# Reviewing an antibody Fv against a bacterial STAS domain-containing protein

The starting design is an antibody Fv that sits on a largely polar, acidic surface of its target, a bacterial STAS domain-containing protein.

Target sequence: MSHIERKDGVVTMKPGVDIVASQCVGLKKEFLEIINSGEKKISIDLSETEMIDSSGIGLLISIRNSLANNGGGEIELIHLSDDLRQLFKVMRLDNHFTIR

Starting design: VH: EVQLQESGPSLVKPSQTLSLTCSVTGDSKSSKSLSWIRKFPGNKLEYMGYIGSSGNTHYHPSLKSRISITRDTSKNQHYLQLSSVTTEDTATYYCANYTADYWGEGTLVTVSA VL: DIVLTQSPATLSVTPGDSVSLSCRASQSVDRDLHWYQQKSHESPRLLIKYVDERVSGIPSRFSGSGSGTDFTLSINSVETEDFGMYFCQQRKNRPYTFGGGTKLEIK

The predicted pose of the binder on its target:
Amino acid sequence: MSHIERKDGVVTMKPGVDIVASQCVGLKKEFLEIINSGEKKISIDLSETEMIDSSGIGLLISIRNSLANNGGGEIELIHLSDDLRQLFKVMRLDNHFTIR
Amino acid sequence: EVQLQESGPSLVKPSQTLSLTCSVTGDSKSSKSLSWIRKFPGNKLEYMGYIGSSGNTHYHPSLKSRISITRDTSKNQHYLQLSSVTTEDTATYYCANYTADYWGEGTLVTVSA
Amino acid sequence: DIVLTQSPATLSVTPGDSVSLSCRASQSVDRDLHWYQQKSHESPRLLIKYVDERVSGIPSRFSGSGSGTDFTLSINSVETEDFGMYFCQQRKNRPYTFGGGTKLEIK
Repeated sequence: MSHIERKDGVVTMKPGVDIVASQCVGLKKEFLEIINSGEKKISIDLSETEMIDSSGIGLLISIRNSLANNGGGEIELIHLSDDLRQLFKVMRLDNHFTIR
Repeated sequence: EVQLQESGPSLVKPSQTLSLTCSVTGDSKSSKSLSWIRKFPGNKLEYMGYIGSSGNTHYHPSLKSRISITRDTSKNQHYLQLSSVTTEDTATYYCANYTADYWGEGTLVTVSA
Repeated sequence: DIVLTQSPATLSVTPGDSVSLSCRASQSVDRDLHWYQQKSHESPRLLIKYVDERVSGIPSRFSGSGSGTDFTLSINSVETEDFGMYFCQQRKNRPYTFGGGTKLEIK
């Protein structure tokens, strides 16, 4: 189960695992519960995530789209490793997420 | 709440293999990643290595030839093996999650002839 | 390896004093610098992550600052339960390393 913190109107969710195919079903459920509860600002803490595969990228895009469809803002990604920052830049995903 | 507990022998002879188990209990919010950290006499901490949620391991270079970190997810247990120990491996051994939000109680292992 | 040098090695203070503990890195660790407290006969406890992010449950008298190579842990009005060892840790580059610690003790 991921760690969830609510502070200053932002829900921070830490998956605590790599975001790969085997984890995506469970993670999708958790994110949709947050969105369906009416939260509009979501931050994803990637401090324990070393790898994100193609399924994981698809999940993050799906969640961003779900949040937008429910009137929310952009999804924020925090505490990325240098490797993940480079991955997002190379795949041009930095235009789809707020990366801090 | 998540609880970590180290277990294993408290005394090991030089040249033997030190084997420790970390048992994870309670509300598992976490990844399956786990770190091993040891504290030497004199209050020096060393990050020995970790096993990530996908099973990838990362070891301190000075230990790479002697260390093995593994896990059994069905038992919620992680294992540390350190081969060819010397008296300089005497330390308190801790398991902790990757970001070290929570730590085990630690177990003192003495390496003595 | 990134060496973290903590100073001073020992701080002797009276409860109510405010103190600053230094951690200096041999090369930039950006903001991947974390602070731990370890009291006698206890396991380490994470106080502050990523320079200045206080962990839930940590009193507001603890704060962190800095970036790159120079970092500070501040304790405003030290309380008796604060005495013990304080360590910084970097997780920018493998191997991850800890500083040598600062002992905070009663004067």

Residues are numbered sequentially along each chain, not by an antibody numbering scheme. Every structure and binding outcome here is predicted, not measured.

The heavy chain lies mostly against target loops. In CDR-H2, S53 and S54 meet target V17 and D18, while Y50 and H58 hydrogen-bond to target E50. In CDR-H3, N97, Y98 and T99 gather around target S47 and E48, and T99 and D101 reach target K14. Light-chain Y50 and E53 meet target H79, and light-chain K92 and R94 form salt bridges with target D82 and E50, respectively.

## Heavy-chain S53->N

The heavy-chain S53->N change decreases the binder's predicted affinity for the target. The serine packs against target V17 and hydrogen-bonds to the backbone of D18, whereas the asparagine variant cannot be placed reliably. A small hydroxyl may fit this close approach to the loop better than a longer amide. The serine stays.

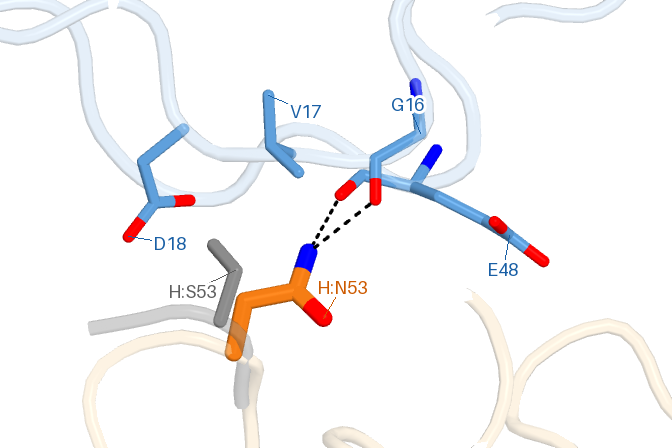
Heavy-chain S53->N near target G16, V17, D18 and E48, with the old side chain in gray, the new one in orange and target residues in blue. Throughout, dashed lines are the polar contacts of just the one model drawn; only those that persist from model to model count as bonds in the text.

## Heavy-chain Y50->W / light-chain Y50->M

In the heavy-chain Y50->W / light-chain Y50->M variant, predicted recognition of the target is poorer than in the best design so far. The heavy-chain tyrosine packs on and hydrogen-bonds to target E50, and the light-chain tyrosine rests against target S47 and H79. With both replaced, no dependable binding pose emerges. Either change could be responsible, and neither is kept.

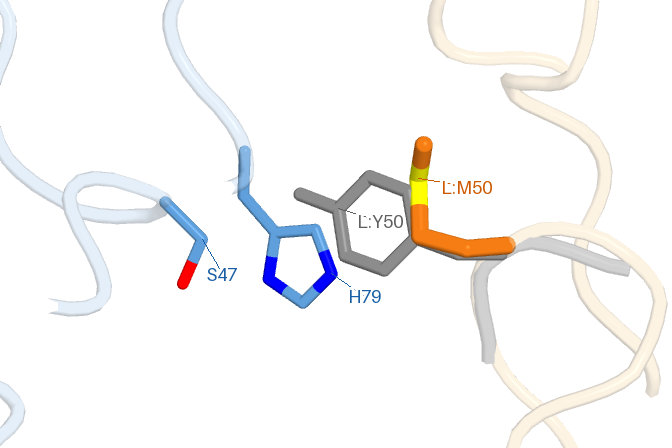
Light-chain Y50->M beside target S47 and H79, with the variant laid onto the earlier design's pose.

## Heavy-chain N56->L

Against the target, the heavy-chain N56->L variant is predicted to perform worse than the best design so far. This CDR-H2 asparagine has no consistent target contact, and the leucine variant's placement is uncertain, so the contacts do not explain the loss. N56 remains.

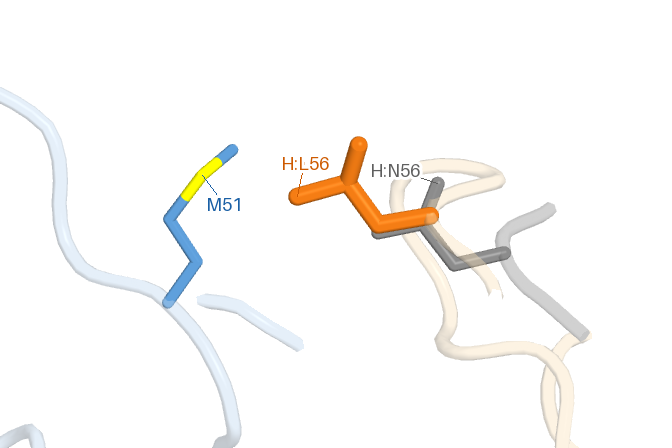
Heavy-chain N56->L near target M51.

## Light-chain Y50->H

Light-chain Y50->H probably makes a worse binder, according to the prediction. The CDR-L2 tyrosine's packing on target S47 and H79 gives way to an unsettled pose. Histidine is also aromatic, but its smaller, more polar ring may cover this patch less well. The change is dropped.

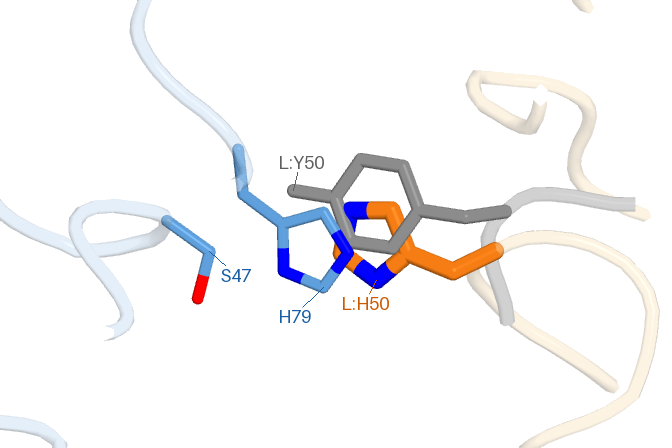
Light-chain Y50->H beside target S47 and H79.

## Heavy-chain K29->G / light-chain K92->M

Compared with the best design so far, heavy-chain K29->G / light-chain K92->M is predicted to bind worse. K29 in CDR-H1 has no stable target contact at this stage, while K92 in CDR-L3 forms a salt bridge with target D82. The variant has no trustworthy pose. Methionine cannot supply that charge pairing, but glycine could also loosen CDR-H1, so the cause is unresolved. Both lysines stay.

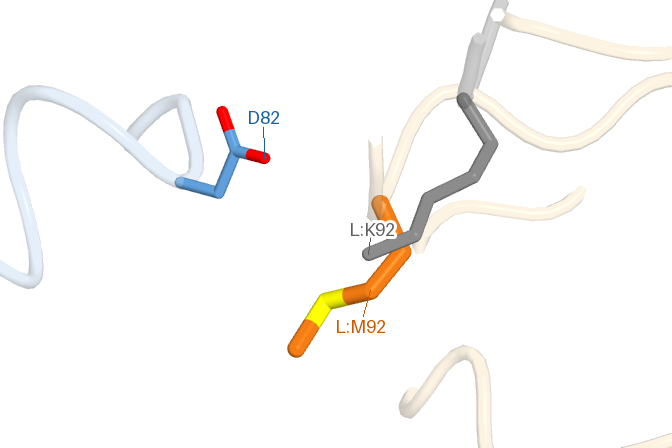
Light-chain K92->M near target D82.

## Heavy-chain Y98->H / light-chain Y50->S

After heavy-chain Y98->H / light-chain Y50->S, the binder is expected to lose affinity relative to the best design so far. The two tyrosines both pack on target S47, with Y98 also touching E48 and Y50 touching H79. Shrinking both leaves the complex poorly defined, perhaps because too much packing surface goes at once. Their contributions cannot be separated, and the starting design still leads.

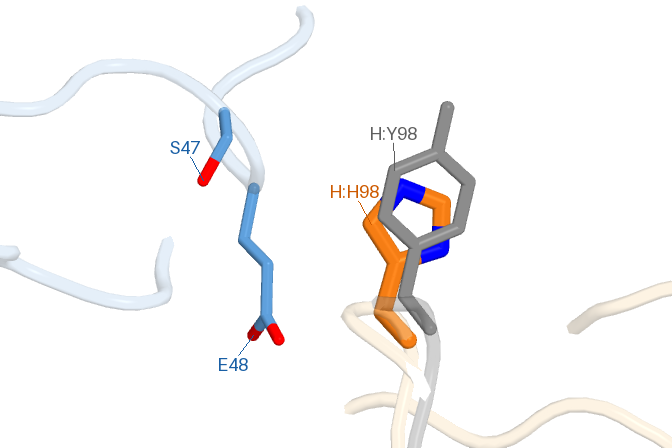
Heavy-chain Y98->H near target S47 and E48, with the variant laid onto the earlier design's pose.

## Heavy-chain D101->E

The heavy-chain D101->E change increases the binder's predicted affinity. Like the aspartate, the glutamate forms a salt bridge with target K14 and lies near the like charge of target E48. Heavy-chain T99 loses its hydrogen bond to K14. The contacts show no obvious gain, though the extra methylene may let the carboxylate meet the lysine more comfortably. E101 is carried forward.

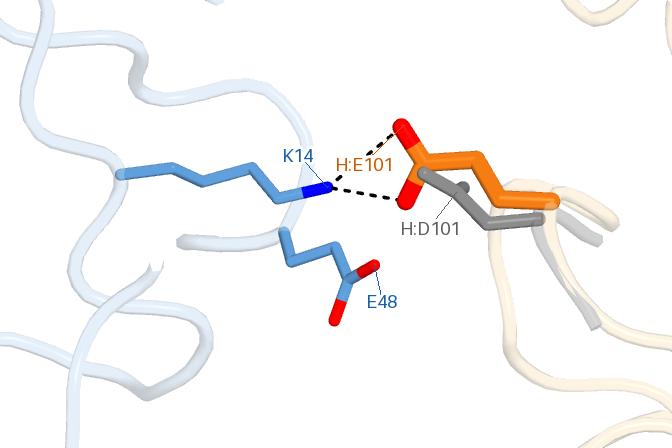
Heavy-chain D101->E with target K14 and E48.

## Light-chain E53->H

In the light-chain E53->H variant, predicted recognition is far poorer than in the best design so far. The CDR-L2 glutamate hydrogen-bonds to target H79, and with histidine in its place the model finds no convincing arrangement. A carboxylate is plausibly a better partner for the target's imidazole than a second imidazole is. E53 is retained.

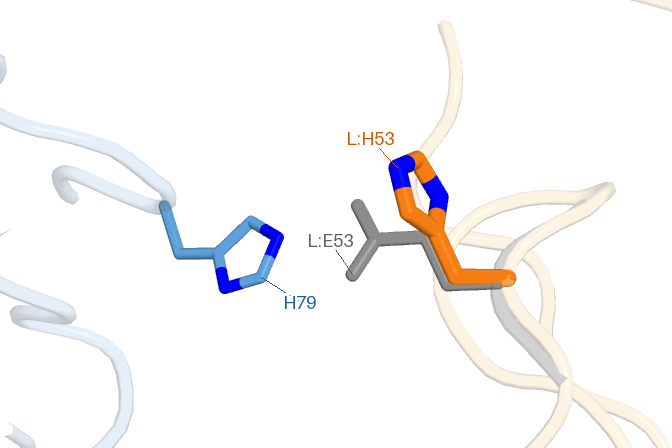
Light-chain E53->H beside target H79, with the variant laid onto the earlier design's pose.

## Heavy-chain Y50->N

Against the target, the heavy-chain Y50->N variant is predicted to outperform the best design so far. Asparagine keeps the hydrogen bond to target E50 but gives up the ring's packing. Heavy-chain Y98 shifts its packing from target E48 to E50, and the backbone of heavy-chain S54 gains a hydrogen bond to target D18. A compact donor seems to satisfy E50 while letting neighboring residues settle. N50 joins E101.

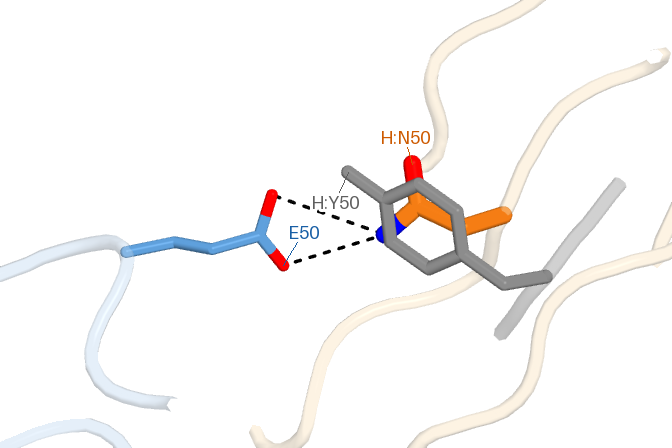
Heavy-chain Y50->N beside target E50.

## Heavy-chain G52->S

Heavy-chain G52->S is probably a neutral change for predicted binding. The CDR-H2 glycine only grazes target E50, whereas serine packs against it. There is evidently room for a small side chain, but the added contact brings no clear benefit, and the glycine stays.

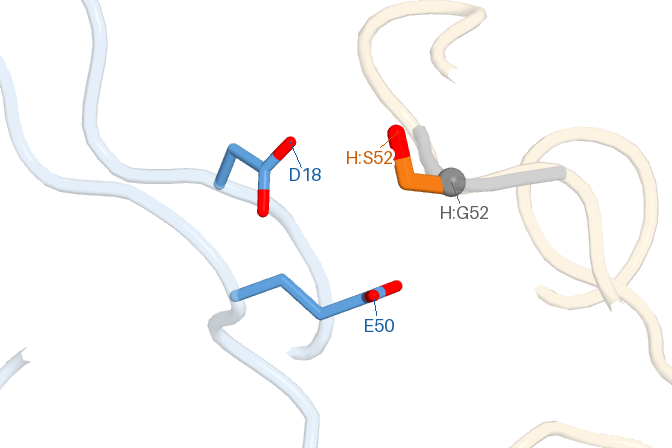
Heavy-chain G52->S near target D18 and E50.

## Light-chain Y50->M

Compared with the best design so far, light-chain Y50->M is predicted to bind far worse. Made alone, the change removes the ring that packs on target S47 and H79 and leaves the pose in doubt. Together with the histidine result, this suggests that the patch wants a broad aromatic face, which a flexible hydrophobic chain cannot provide. It also means that heavy-chain Y50->W, earlier paired with this change, need not have caused that loss. The tyrosine is kept.

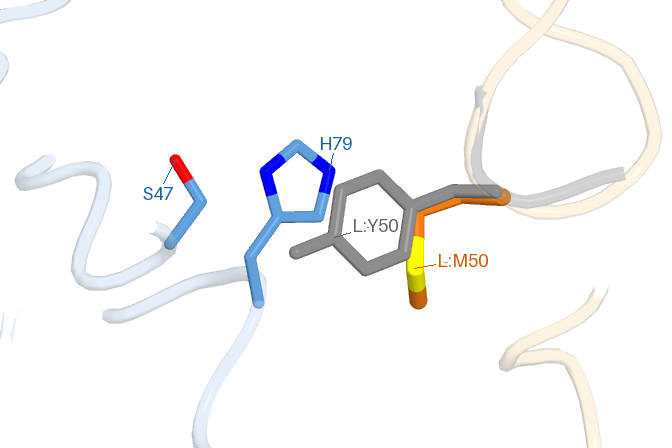
Light-chain Y50->M beside target S47 and H79, with the variant laid onto the earlier design's pose.

## Heavy-chain K32->R

After heavy-chain K32->R, the binder is expected to gain affinity over the best design so far. The CDR-H1 lysine merely brushes target Q23. Arginine hydrogen-bonds to the backbone of target G16 and forms a salt bridge with E48, probably helped by its longer reach and multiple donors. Heavy-chain S28 and S33 also gain hydrogen bonds, to the target's M1 backbone and E50 respectively. R32 is carried forward.

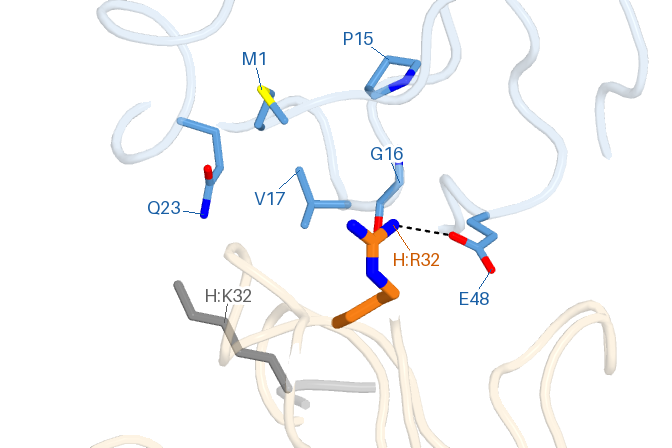
Heavy-chain K32->R among target M1, P15, G16, V17, Q23 and E48.

## Heavy-chain Y98->L / T99->S

Together, the heavy-chain Y98->L / T99->S changes increase predicted affinity. Leucine packs on both target E48 and E50, where the tyrosine by now reaches only E50. Serine keeps threonine's hydrogen bond and packing with E48 but no longer packs on target S47. Meanwhile, heavy-chain R32 loses its bonds to G16 and E48, and heavy-chain S28 loses its bond to M1. The slimmer pair may seat CDR-H3 well enough to offset those losses, but neither change can be credited alone. Both are kept.

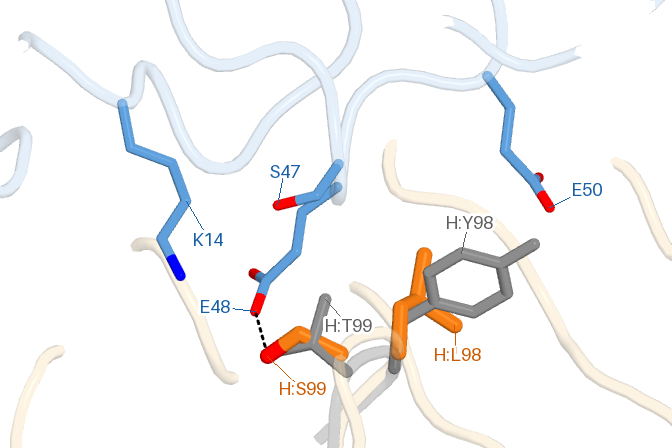
Heavy-chain Y98->L / T99->S with target K14, S47, E48 and E50.

## Heavy-chain S99->H

In the heavy-chain S99->H variant, predicted recognition is much poorer than in the best design so far. Histidine packs on target S47 and E48 and hydrogen-bonds to the S47 backbone, but the serine's hydrogen bond to E48 is gone. The new contacts apparently cannot replace it, and the ring may crowd the loop. S99 stays.

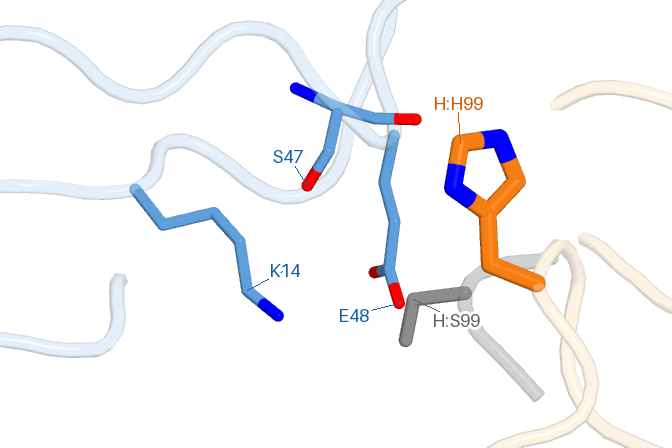
Heavy-chain S99->H near target K14, S47 and E48.

## Heavy-chain L98->G

Against the target, the heavy-chain L98->G variant is predicted to perform far worse than the best design so far. Leucine's packing on target E48 and E50 dwindles to a faint touch on E48, and a new hydrogen bond from heavy-chain N56 to E50 does not compensate. Glycine probably leaves a gap and makes CDR-H3 more flexible. L98 remains.

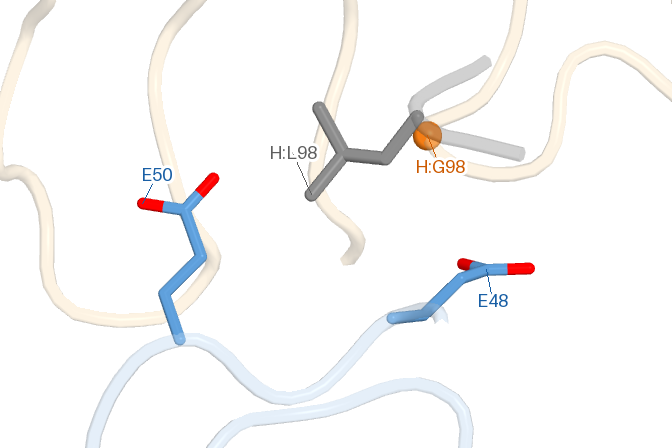
Heavy-chain L98->G beside target E48 and E50.

## Heavy-chain S99->L

By prediction, heavy-chain S99->L probably makes a much worse binder. Leucine packs on target S47 and E48, but its side chain cannot hydrogen-bond. Heavy-chain N97 also loses its bond to E48, and heavy-chain E101 comes close to that like charge. As with histidine, the likely problem is bulk replacing a hydroxyl that serves E48. The change is not kept.

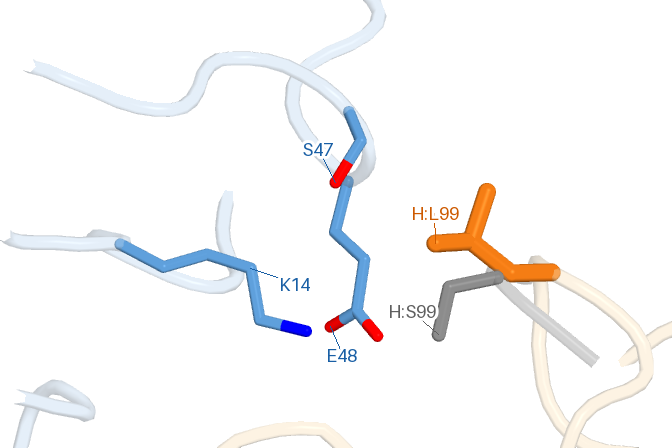
Heavy-chain S99->L near target K14, S47 and E48.

## The final design

The best design overall carries heavy-chain K32->R / Y50->N / Y98->L / T99->S / D101->E and the original light chain. It is predicted to bind far better than the start, with a confidently modelled interface.

Final design: VH: EVQLQESGPSLVKPSQTLSLTCSVTGDSKSSRSLSWIRKFPGNKLEYMGNIGSSGNTHYHPSLKSRISITRDTSKNQHYLQLSSVTTEDTATYYCANLSAEYWGEGTLVTVSA VL: DIVLTQSPATLSVTPGDSVSLSCRASQSVDRDLHWYQQKSHESPRLLIKYVDERVSGIPSRFSGSGSGTDFTLSINSVETEDFGMYFCQQRKNRPYTFGGGTKLEIK

Heavy-chain K29, initially without a firm contact, now packs on target M1 and V17, hydrogen-bonds to S2 and the P15 backbone, and forms a salt bridge with E30. Heavy-chain R32 has no steady target contact in this model, so its present contribution is unclear.

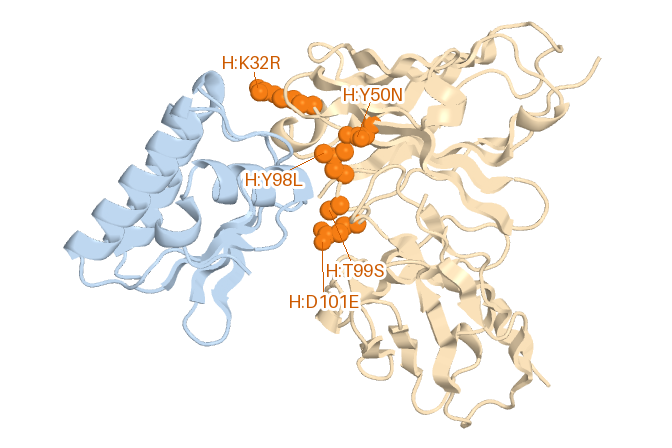
The final complex, with the target in pale blue, the binder in pale orange and side chains that differ from the start as orange spheres.

## What this target wants

The predictions favor compact hydrogen-bond donors against the target's acidic loops: heavy-chain N50 for target E50, S53 and S54 for D18, and N97 and S99 for E48. Heavy-chain position 98 appears to need a side chain that packs, with leucine spanning E48 and E50. Glutamate is preferred to aspartate at heavy-chain 101, opposite target K14, and arginine is preferred to lysine at heavy-chain 32 when introduced.

On the light chain, they favor tyrosine at 50 and glutamate at 53, both meeting target H79. The salt bridges from heavy-chain K29 and light-chain K92 and R94 look worth preserving, although none is tested alone.

The predictions disfavor bulk at heavy-chain 99, glycine at 98, asparagine at 53 and leucine at 56, along with histidine or methionine at light-chain 50 and histidine at light-chain 53. Around target E48 in particular, they favor keeping the hydrogen bonds over adding packing.